Side-chain changes in an antibody Fv against a bacterial YCII-related domain-containing protein

The target, a bacterial YCII-related domain-containing protein, had the sequence: MYLFLVNYKKPLEEVEKNLEAHRAYLDKYYSLKKFIFSGRRNPRTGGCILCNASNEAEVKAIIKEDPFYFKGIADYEILDISLTKYAAGFEKFL

The starting heavy and light chains, each numbered sequentially, were: VH: QVQLQQSGAELVKPGASVKISCKASGYTFTFIHYNWVKQRPGKGLEWIGQIRVGYDYTNYNGKFKGKATLTADKSSSTAYMQFSSLTSEDSAVYFCARNTFEISLLMAYWGQGTTLTVSS VL: DIQMTQTTSSLSASLGDRVSISCRASQDVSDLINWYQQKPDGTVKLLIHYNDKLASGVPSRFSGSGFGTDYSLTITNLEQEDIATYFCQQTEDTGFTFGAGTKLEIK

This is the structural model for those sequences.
Amino acid sequence: MYLFLVNYKKPLEEVEKNLEAHRAYLDKYYSLKKFIFSGRRNPRTGGCILCNASNEAEVKAIIKEDPFYFKGIADYEILDISLTKYAAGFEKFL
Amino acid sequence: QVQLQQSGAELVKPGASVKISCKASGYTFTFIHYNWVKQRPGKGLEWIGQIRVGYDYTNYNGKFKGKATLTADKSSSTAYMQFSSLTSEDSAVYFCARNTFEISLLMAYWGQGTTLTVSS
Amino acid sequence: DIQMTQTTSSLSASLGDRVSISCRASQDVSDLINWYQQKPDGTVKLLIHYNDKLASGVPSRFSGSGFGTDYSLTITNLEQEDIATYFCQQTEDTGFTFGAGTKLEIK
């Protein structure tokens, strides 16, 4: 299980110009059952994405498709998480 | 199943321009990426550039910036590569390749190649 | 850009042999490496992606392995149809760089 911290490198104006393309990218990976959730952080310095992927190579490939990434709008931090506990019902995302 | 059909062989003079097409058949999806690859006789494969049709984005090998121009027509599922100011060094076979929906970085499907000959 | 080196330009083997083709990256590519087969007629086909994942329809006698900067393609039980040139490619950086290729011949 991988948590992405998406950290903006550009002003929010540039982020917003690319937000529709970024959301389309998210929708693709929701449809592929790779993304579980995404959200905006407070204060608005970036977002986060929870990704269920097989390994680091797949994760890097998924990140490289994000318009925020390949247009240099944001950097990604990747947290590789081994789940030890979760709420009932969460197993449908595993 | 996806098939890529490239335009036919070209014989052109130095200084000319040429536009090579790559038409995809089979099912389509929103985030298609086309890659272009050069192969001179007896040489290896050289990546020219990529167009990400769904993201309206192009990326070029620095060697081909200003030389190659990549475009696509989403409605006809056709990618194009235009070369300008041709020299004998541009004589090669040119391939297009396309990704899968699942894996964007992949050159999963390849066209048959287009032979370009630049001769005086 | 990350450079990919295939030091062996050609390789001869017999039918039924096991062969390995090496590819070295100038820096860590994190298993973002693909392998391609180019037949003598010029047609190109994806064999392996993410270092060790077979593409659809590729026989299991093909396998990929390695990590970091050192990768290889292995073909077991070599068949006549395996006469081809084999290329590695990295997709870690935006150069999408190919190796120079290794030509496999049957002796």
């Amino acid at each position: 299980m991988y948590l992405f911290l998406v950290n903006y490198k550009k002003p929010l104006e540039e982020v917003e110009k690319n937000l529709e393309a970024h959301r389309a990218y998210l929708d693709k990976y929701y449809s592929l059952k790779k993304f579980i959730f995404s959200g905006r952080r407070n204060p608005r310095t970036g977002g986060c994405i929870l990704c269920n992927a097989s390994n680091e190579a797949e994760v890097k490939a998924i990140i490289k498709e994000d318009p925020f990434y390949f247009k240099g709008i944001a950097d990604y931090e990747i947290l590789d998480i081994s789940l030890t506990k979760y709420a009932a019902g969460f197993e449908k995302f595993l | 199943q996806v098939q890529l059909q490239q335009s036919g062989a070209e014989l052109v003079k130095p200084g000319a321009s040429v536009k090579i097409s790559c038409k995809a058949s089979g099912y389509t999806f929103t985030f298609i990426h086309y890659n272009w690859v050069k192969q001179r006789p007896g040489k290896g494969l050289e990546w020219i550039g990529q167009i990400r049709v769904g993201y309206d984005y192009t990326n070029y090998n620095g060697k081909f910036k200003g030389k190659a121009t990549l475009t696509a027509d989403k409605s006809s599922s056709t990618a194009y590569m235009q070369f300008s100011s041709l020299t004998s060094e541009d004589s090669a076979v040119y391939f297009c390749a396309r990704n899968t929906f699942e894996i964007s970085l992949l050159m999963a499907y390849w066209g048959q190649g287009t032979t370009l000959t630049v001769s005086s | 850009d990350i450079q990919m080196t295939q030091t062996t330009s050609s390789l001869s083997a017999s039918l039924g042999d096991r062969v390995s083709i090496s590819c070295r990256a100038s820096q860590d590519v994190s298993d973002l490496i693909n392998w391609y087969q180019q037949k003598p007629d010029g047609t190109v086909k994806l064999l392996i992606h993410y270092n060790d994942k077979l593409a659809s329809g590729v026989p299991s006698r093909f396998s990929g392995s390695g990590f970091g900067t050192d990768y290889s393609l292995t073909i077991t039980n070599l068949e006549q149809e395996d006469i081809a040139t084999y290329f590695c490619q990295q997709t870690e950086d935006t150069g999408f760089t190919f190796g120079a290729g290794t030509k496999l011949e049957i002796k």

All structures were modelled rather than measured, so every effect on binding is a prediction.

The first design, with tyrosine in place of heavy Phe31 and histidine in place of heavy Tyr57, ranked worse than the start. In CDR-H1, Phe31 had packed against target Ala24 and Lys28, whereas tyrosine reached only Ala24. In CDR-H2, histidine kept the contact with target Phe70 and added Lys71, perhaps too little to offset that loss.

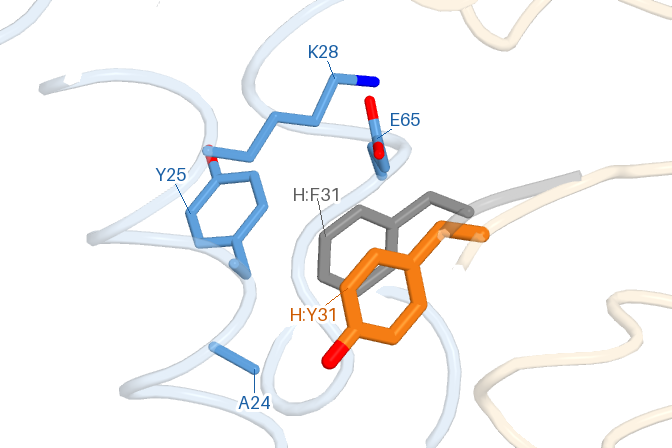
Tyrosine in place of heavy Phe31, with the old side chain gray, the new one orange, and target residues including Ala24 and Lys28 blue. Here and below, any dashes link polar atoms that lie close in one sampled model; only those that persist from model to model count as bonds in the text.

Tryptophan in place of heavy Phe101 and arginine in place of light Tyr50 ranked far worse. Phe101, in CDR-H3, had lain against target Lys28 and Leu32, and Tyr50, in CDR-L2, had covered target Ala57, Glu58 and Ala61. No reliable complex emerged, so neither added bulk nor added charge could be singled out.

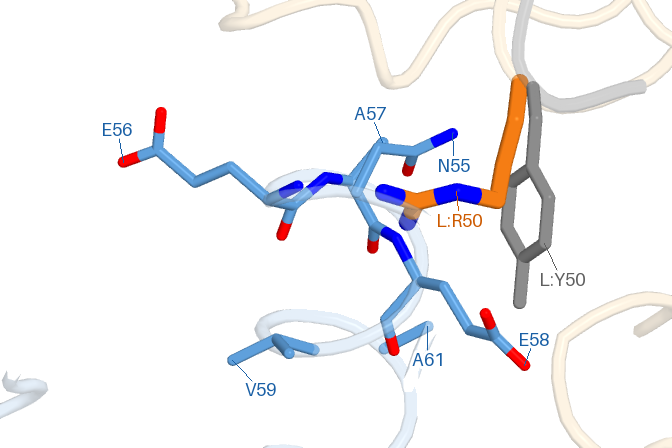
Arginine in place of light Tyr50, laid onto the earlier pose near target Ala57, Glu58 and Ala61.

Methionine in place of heavy Arg52, together with glutamine in place of light Lys53, was predicted to be beneficial. Methionine gave up arginine's hydrogen bond to the backbone of target Lys64 but still packed against target Phe70. Light Lys53 had only grazed target Asn55, and glutamine made no lasting contact. Shedding two positive charges may have suited this lysine-rich surface. This design became the running best.

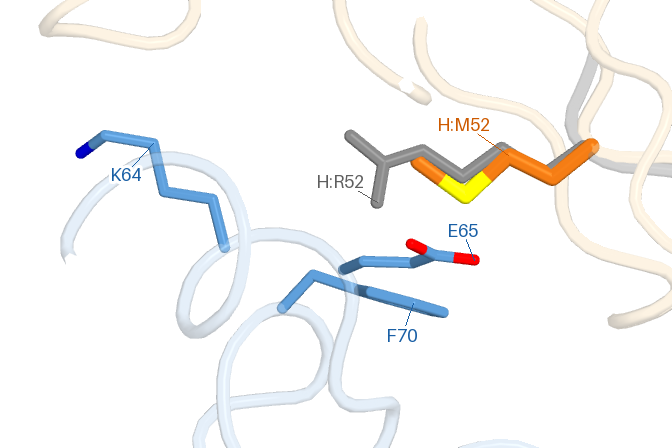
Methionine in place of heavy Arg52, near target Lys64 and Phe70.

With asparagine in place of heavy Tyr55 and phenylalanine in place of light Tyr50, the design ranked far worse. Tyr55, in CDR-H2, had packed against target Tyr25, Glu65, Pro67 and Phe70 and hydrogen-bonded to Glu65; the small asparagine merely brushed Phe70. Phenylalanine preserved the contacts of light Tyr50, making the missing heavy-chain ring the likelier cause.

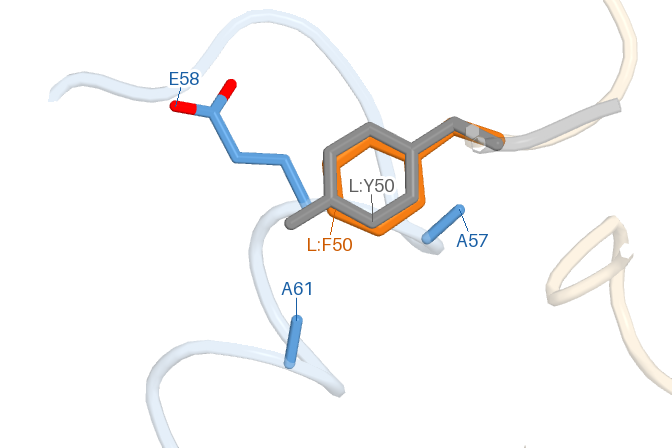
Phenylalanine in place of light Tyr50, beside target Ala57, Glu58 and Ala61.

Leucine in place of both heavy Phe31 and heavy Phe101 was predicted to be deleterious. Leu31 kept target Lys28 but lost Ala24. Leu101 retained a backbone hydrogen bond to Lys28 and contact with target Leu32, but no longer packed on the lysine. Light Glu92 also lost its salt bridge to target Lys60. Shrinking both rings may have left this patch underfilled.

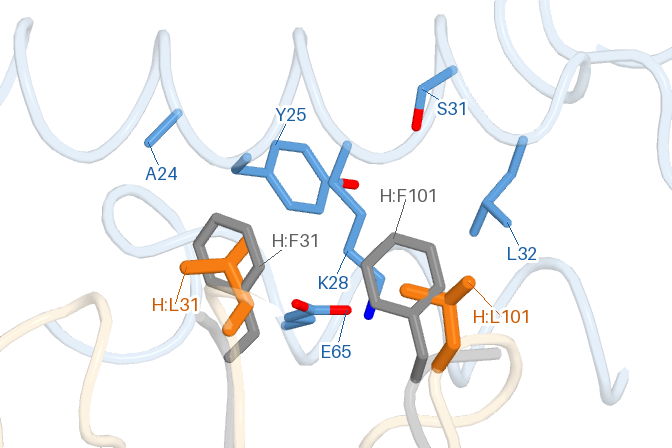
Leucine in place of heavy Phe31 and Phe101, near target Ala24, Lys28 and Leu32.

Histidine in place of heavy Leu105 and tyrosine in place of light Leu32 ranked far worse. The heavy leucine, in CDR-H3, had rested on target Ala61 and Lys64, and the light one, in CDR-L1, on target Ala57 and Lys60. Rings may fit poorly against these small alanines, although the model gave no dependable pose to confirm it.

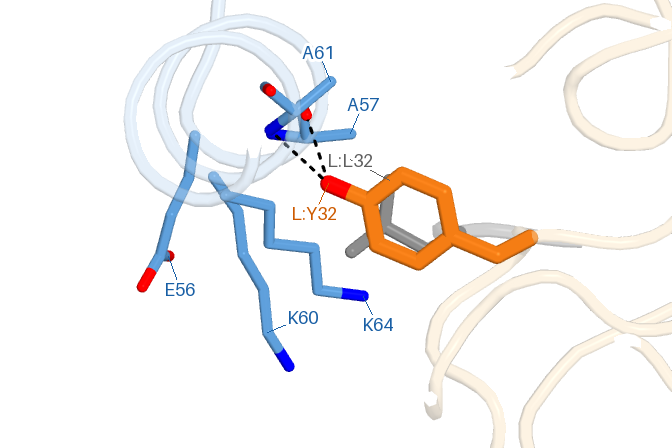
Tyrosine in place of light Leu32, near target Ala57 and Lys60.

A design with glutamate in place of heavy Phe31 and lysine in place of heavy Met52 also ranked far worse. It could not be placed with confidence. Both changes put charge where nonpolar side chains had packed, on target Ala24 and Lys28 and on target Phe70 respectively, and burying charge is generally costly.

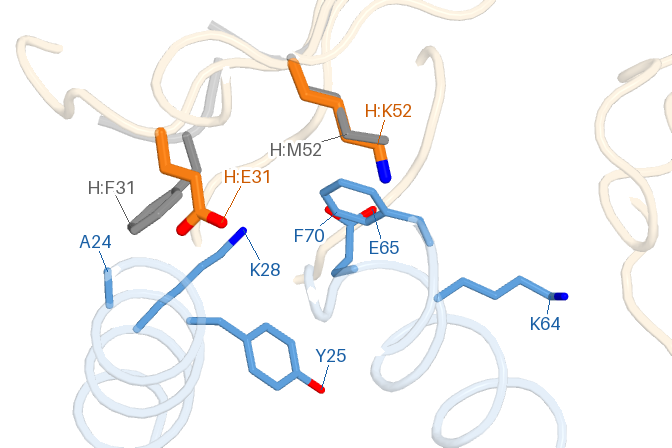
Glutamate in place of heavy Phe31 and lysine in place of heavy Met52, near target Ala24, Lys28 and Phe70.

Leucine in place of both heavy Phe31 and heavy Gly54 ranked better. Leu31 made no persistent contact, but Leu54 reached from CDR-H2, where glycine had offered no side chain, to take over target Ala24 and Lys28. Heavy His33 gained a hydrogen bond to target Glu65 as heavy Ser104 lost one. Heavy Tyr55 added target Ala24 and light Leu32 added target Lys64, while light Glu92 lost its salt bridge to target Lys60. Leu54 plausibly filled space that Phe31 had vacated, and both leucines entered the running best.

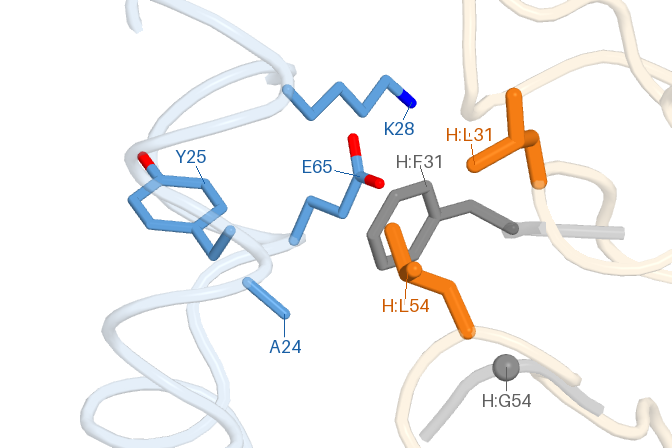
Leucine in place of heavy Phe31 and Gly54, near target Ala24 and Lys28.

Proline in place of heavy Val53 and aspartate in place of light Ser30 were together predicted to be strongly deleterious. Ser30, in CDR-L1, had hydrogen-bonded to and packed against target Lys60. Aspartate might have paired with that lysine, but no trustworthy pose was obtained. Val53 had made no stable contact, so any harm from proline probably came through the shape of CDR-H2.

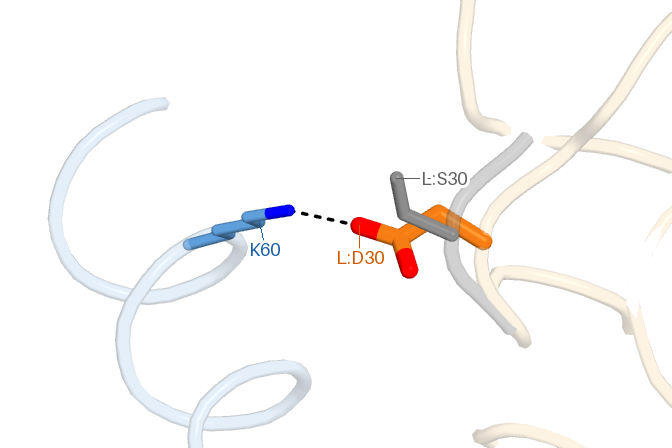
Aspartate in place of light Ser30, near target Lys60.

Leucine in place of heavy Thr30 and proline in place of heavy Ser104 ranked far worse. Heavy position 30 remained out of steady contact. Proline packed against target Ala61, Ile62 and Glu65, where serine had made only glancing contacts, and heavy His33 and Glu102 gained packing, though heavy Leu54 lost target Lys28. These contacts did not readily explain so large a decline.

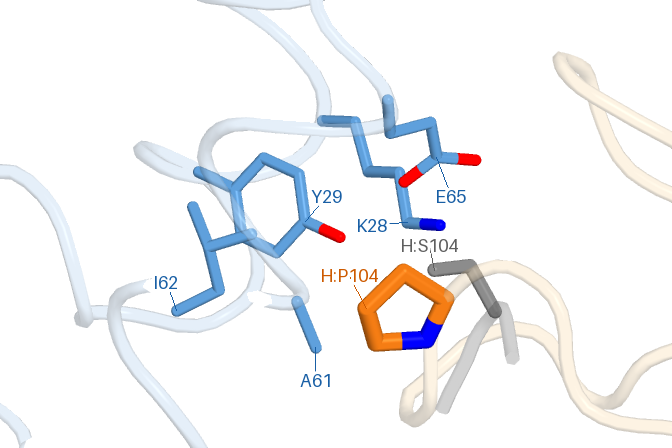
Proline in place of heavy Ser104, near target Ala61, Ile62 and Glu65.

The pairing of leucine in place of heavy Phe101 with valine in place of light Thr91 was predicted to be beneficial. Leu101 only skimmed target Lys28 and Leu32, giving up its backbone hydrogen bond, and valine in CDR-L3, like threonine, scarcely met target Lys64. The gains lay elsewhere: heavy Leu31 formed a backbone hydrogen bond to Lys28, heavy His33 packed on target Glu65, and heavy Ser104 bonded to the backbone of target Ala61. Heavy Tyr55 lost target Ala24, and light Tyr50 lost target Glu58. The loops appeared to have resettled, though neither change could be credited alone. Both were carried forward.

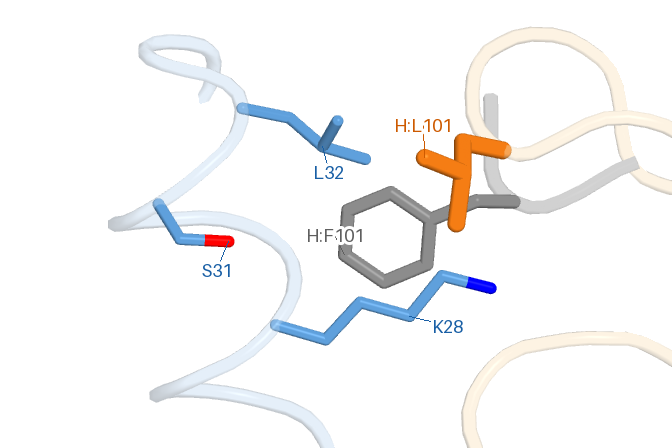
Leucine in place of heavy Phe101, near target Lys28 and Leu32.

Proline in place of heavy Val53 and phenylalanine in place of heavy Tyr55 ranked far worse than the new running best. Lacking the hydroxyl that had bonded to target Glu65, the ring left its site for target Glu20, Ala21 and Ala24. Heavy Tyr57 and Leu101 gained contacts, but heavy Leu31 and His33 lost their hydrogen bonds and heavy Met52 lost target Phe70. Proline made no steady contact, yet it could have driven this shift as readily as the missing hydroxyl.

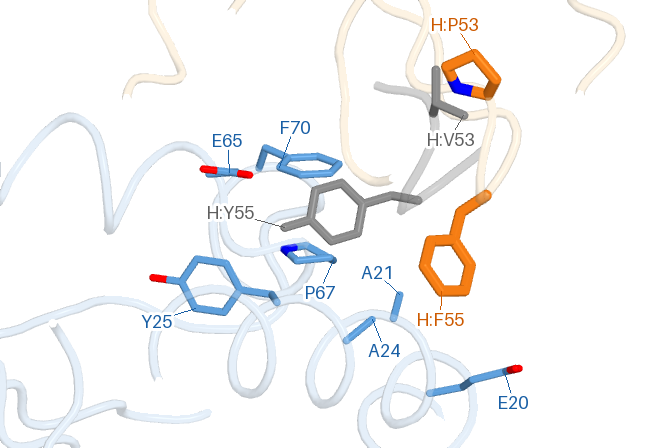
Phenylalanine in place of heavy Tyr55 and proline in place of heavy Val53, with target residues including Ala21, Ala24 and Glu65.

Phenylalanine in place of heavy Tyr57 and methionine in place of heavy Leu101 were predicted to be neutral. The ring still lay against target Phe70 and Lys71, suggesting that its hydroxyl was dispensable. Methionine packed on target Leu32, while heavy Leu31 lost its bond to target Lys28. The running best was unchanged.

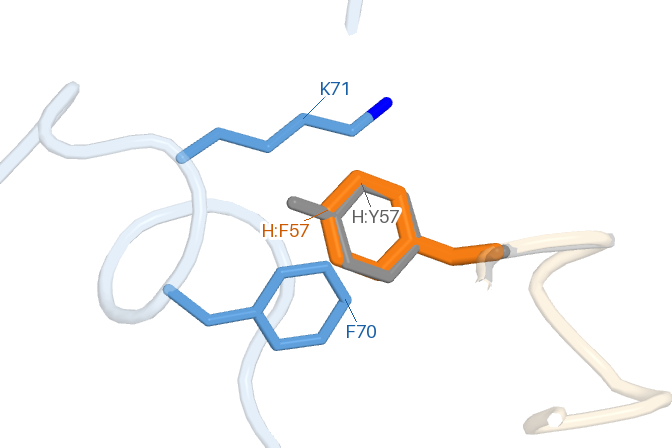
Phenylalanine in place of heavy Tyr57, beside target Phe70 and Lys71.

With arginine in place of heavy Tyr57 and tyrosine in place of light Glu92, the design ranked far worse. Arginine kept target Phe70 but lost Lys71, possibly through repulsion. Glu92, in CDR-L3, had by now formed a salt bridge with target Lys64; tyrosine kept the backbone hydrogen bond there but offered packing instead of charge. The recently gained contacts of heavy Leu31, His33 and Ser104 also disappeared.

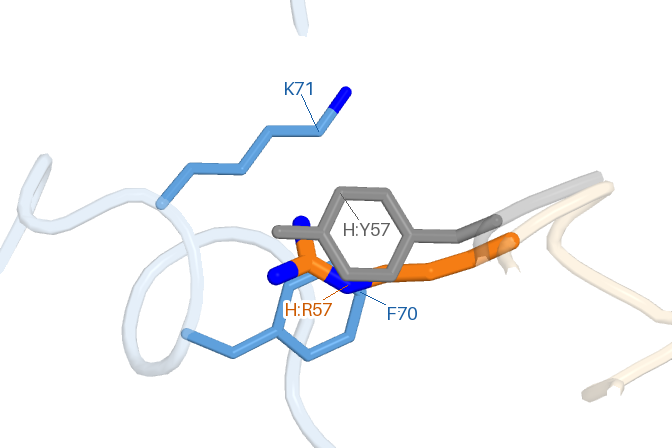
Arginine in place of heavy Tyr57, near target Phe70 and Lys71.

Isoleucine in place of heavy Leu101 and tyrosine in place of light Leu32 were predicted to be strongly deleterious. Isoleucine packed on target Leu32. Tyrosine kept target Lys64 but traded packing on target Ala57 for a hydrogen bond to its backbone. Heavy Leu31 and Ser104 lost their hydrogen bonds, and light Ser30 its packing on target Lys60. Both designs with this tyrosine fared badly, consistent with crowding, although it was never tested alone.

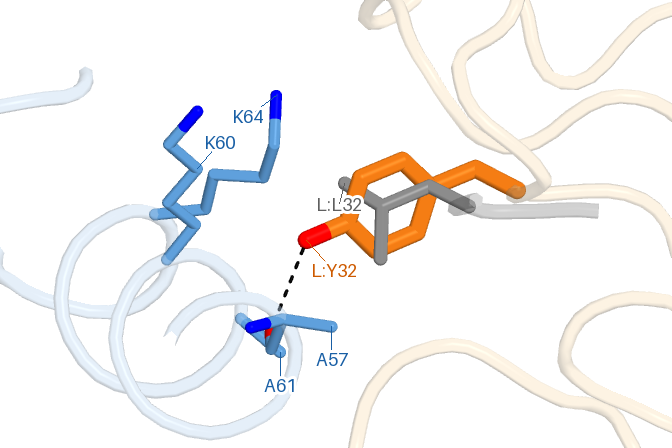
Tyrosine in place of light Leu32, near target Ala57 and Lys64.

Isoleucine in place of heavy Leu105, combined with glutamine in place of light Ser30, ranked far worse. Isoleucine kept target Ala61 and added Lys64, whereas glutamine held target Lys60 only by a backbone hydrogen bond. Light Tyr50 lost Ala61, though heavy Tyr55, heavy Ser104 and light Leu32 gained packing. The contacts left the size of the decline unexplained.

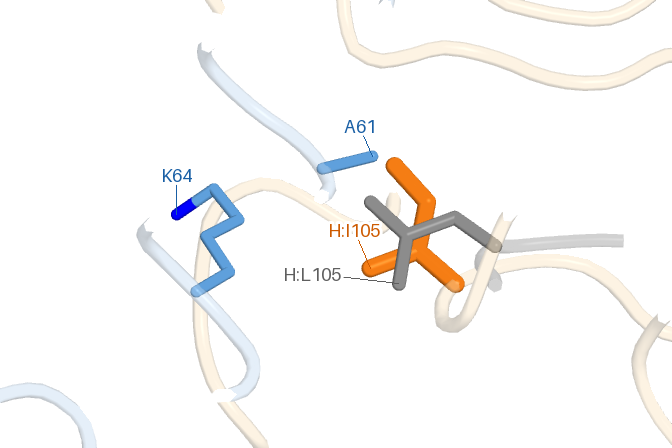
Isoleucine in place of heavy Leu105, near target Ala61 and Lys64.

The best design overall carried heavy Leu31, Met52, Leu54 and Leu101 with light Gln53 and Val91. It ranked far better than the start and had a confidently modelled interface.

Its sequences were: VH: QVQLQQSGAELVKPGASVKISCKASGYTFTLIHYNWVKQRPGKGLEWIGQIMVLYDYTNYNGKFKGKATLTADKSSSTAYMQFSSLTSEDSAVYFCARNTLEISLLMAYWGQGTTLTVSS VL: DIQMTQTTSSLSASLGDRVSISCRASQDVSDLINWYQQKPDGTVKLLIHYNDQLASGVPSRFSGSGFGTDYSLTITNLEQEDIATYFCQQVEDTGFTFGAGTKLEIK

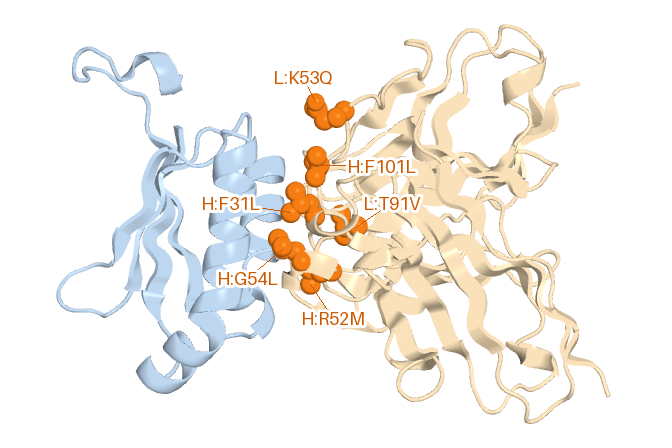
The whole final complex, with the target pale blue, the binder pale orange and the changed side chains as orange spheres.

On this helical surface, the predictions favored tyrosine at heavy 55, packed among target Tyr25, Pro67 and Phe70 and sharing Glu65 with heavy His33. Beside it, they favored methionine at heavy 52 and an aromatic ring at heavy 57 against target Phe70, and leucine at heavy 54 over target Ala24 and Lys28. With Leu54 present, leucine sufficed at heavy 31 and 101. Target Ala57 and Ala61 suited the leucines at light 32 and heavy 105 and the ring at light 50. The preferred polar partners were heavy Ser104 for the backbone of target Ala61, light Ser30 for target Lys60 and light Glu92 for target Lys64. Since changes came in pairs, the cautions were tentative, but the predictions disfavored new charges at packing positions, proline at heavy 53 or 104, rings at light 32 or heavy 105, and any loss of heavy Tyr55.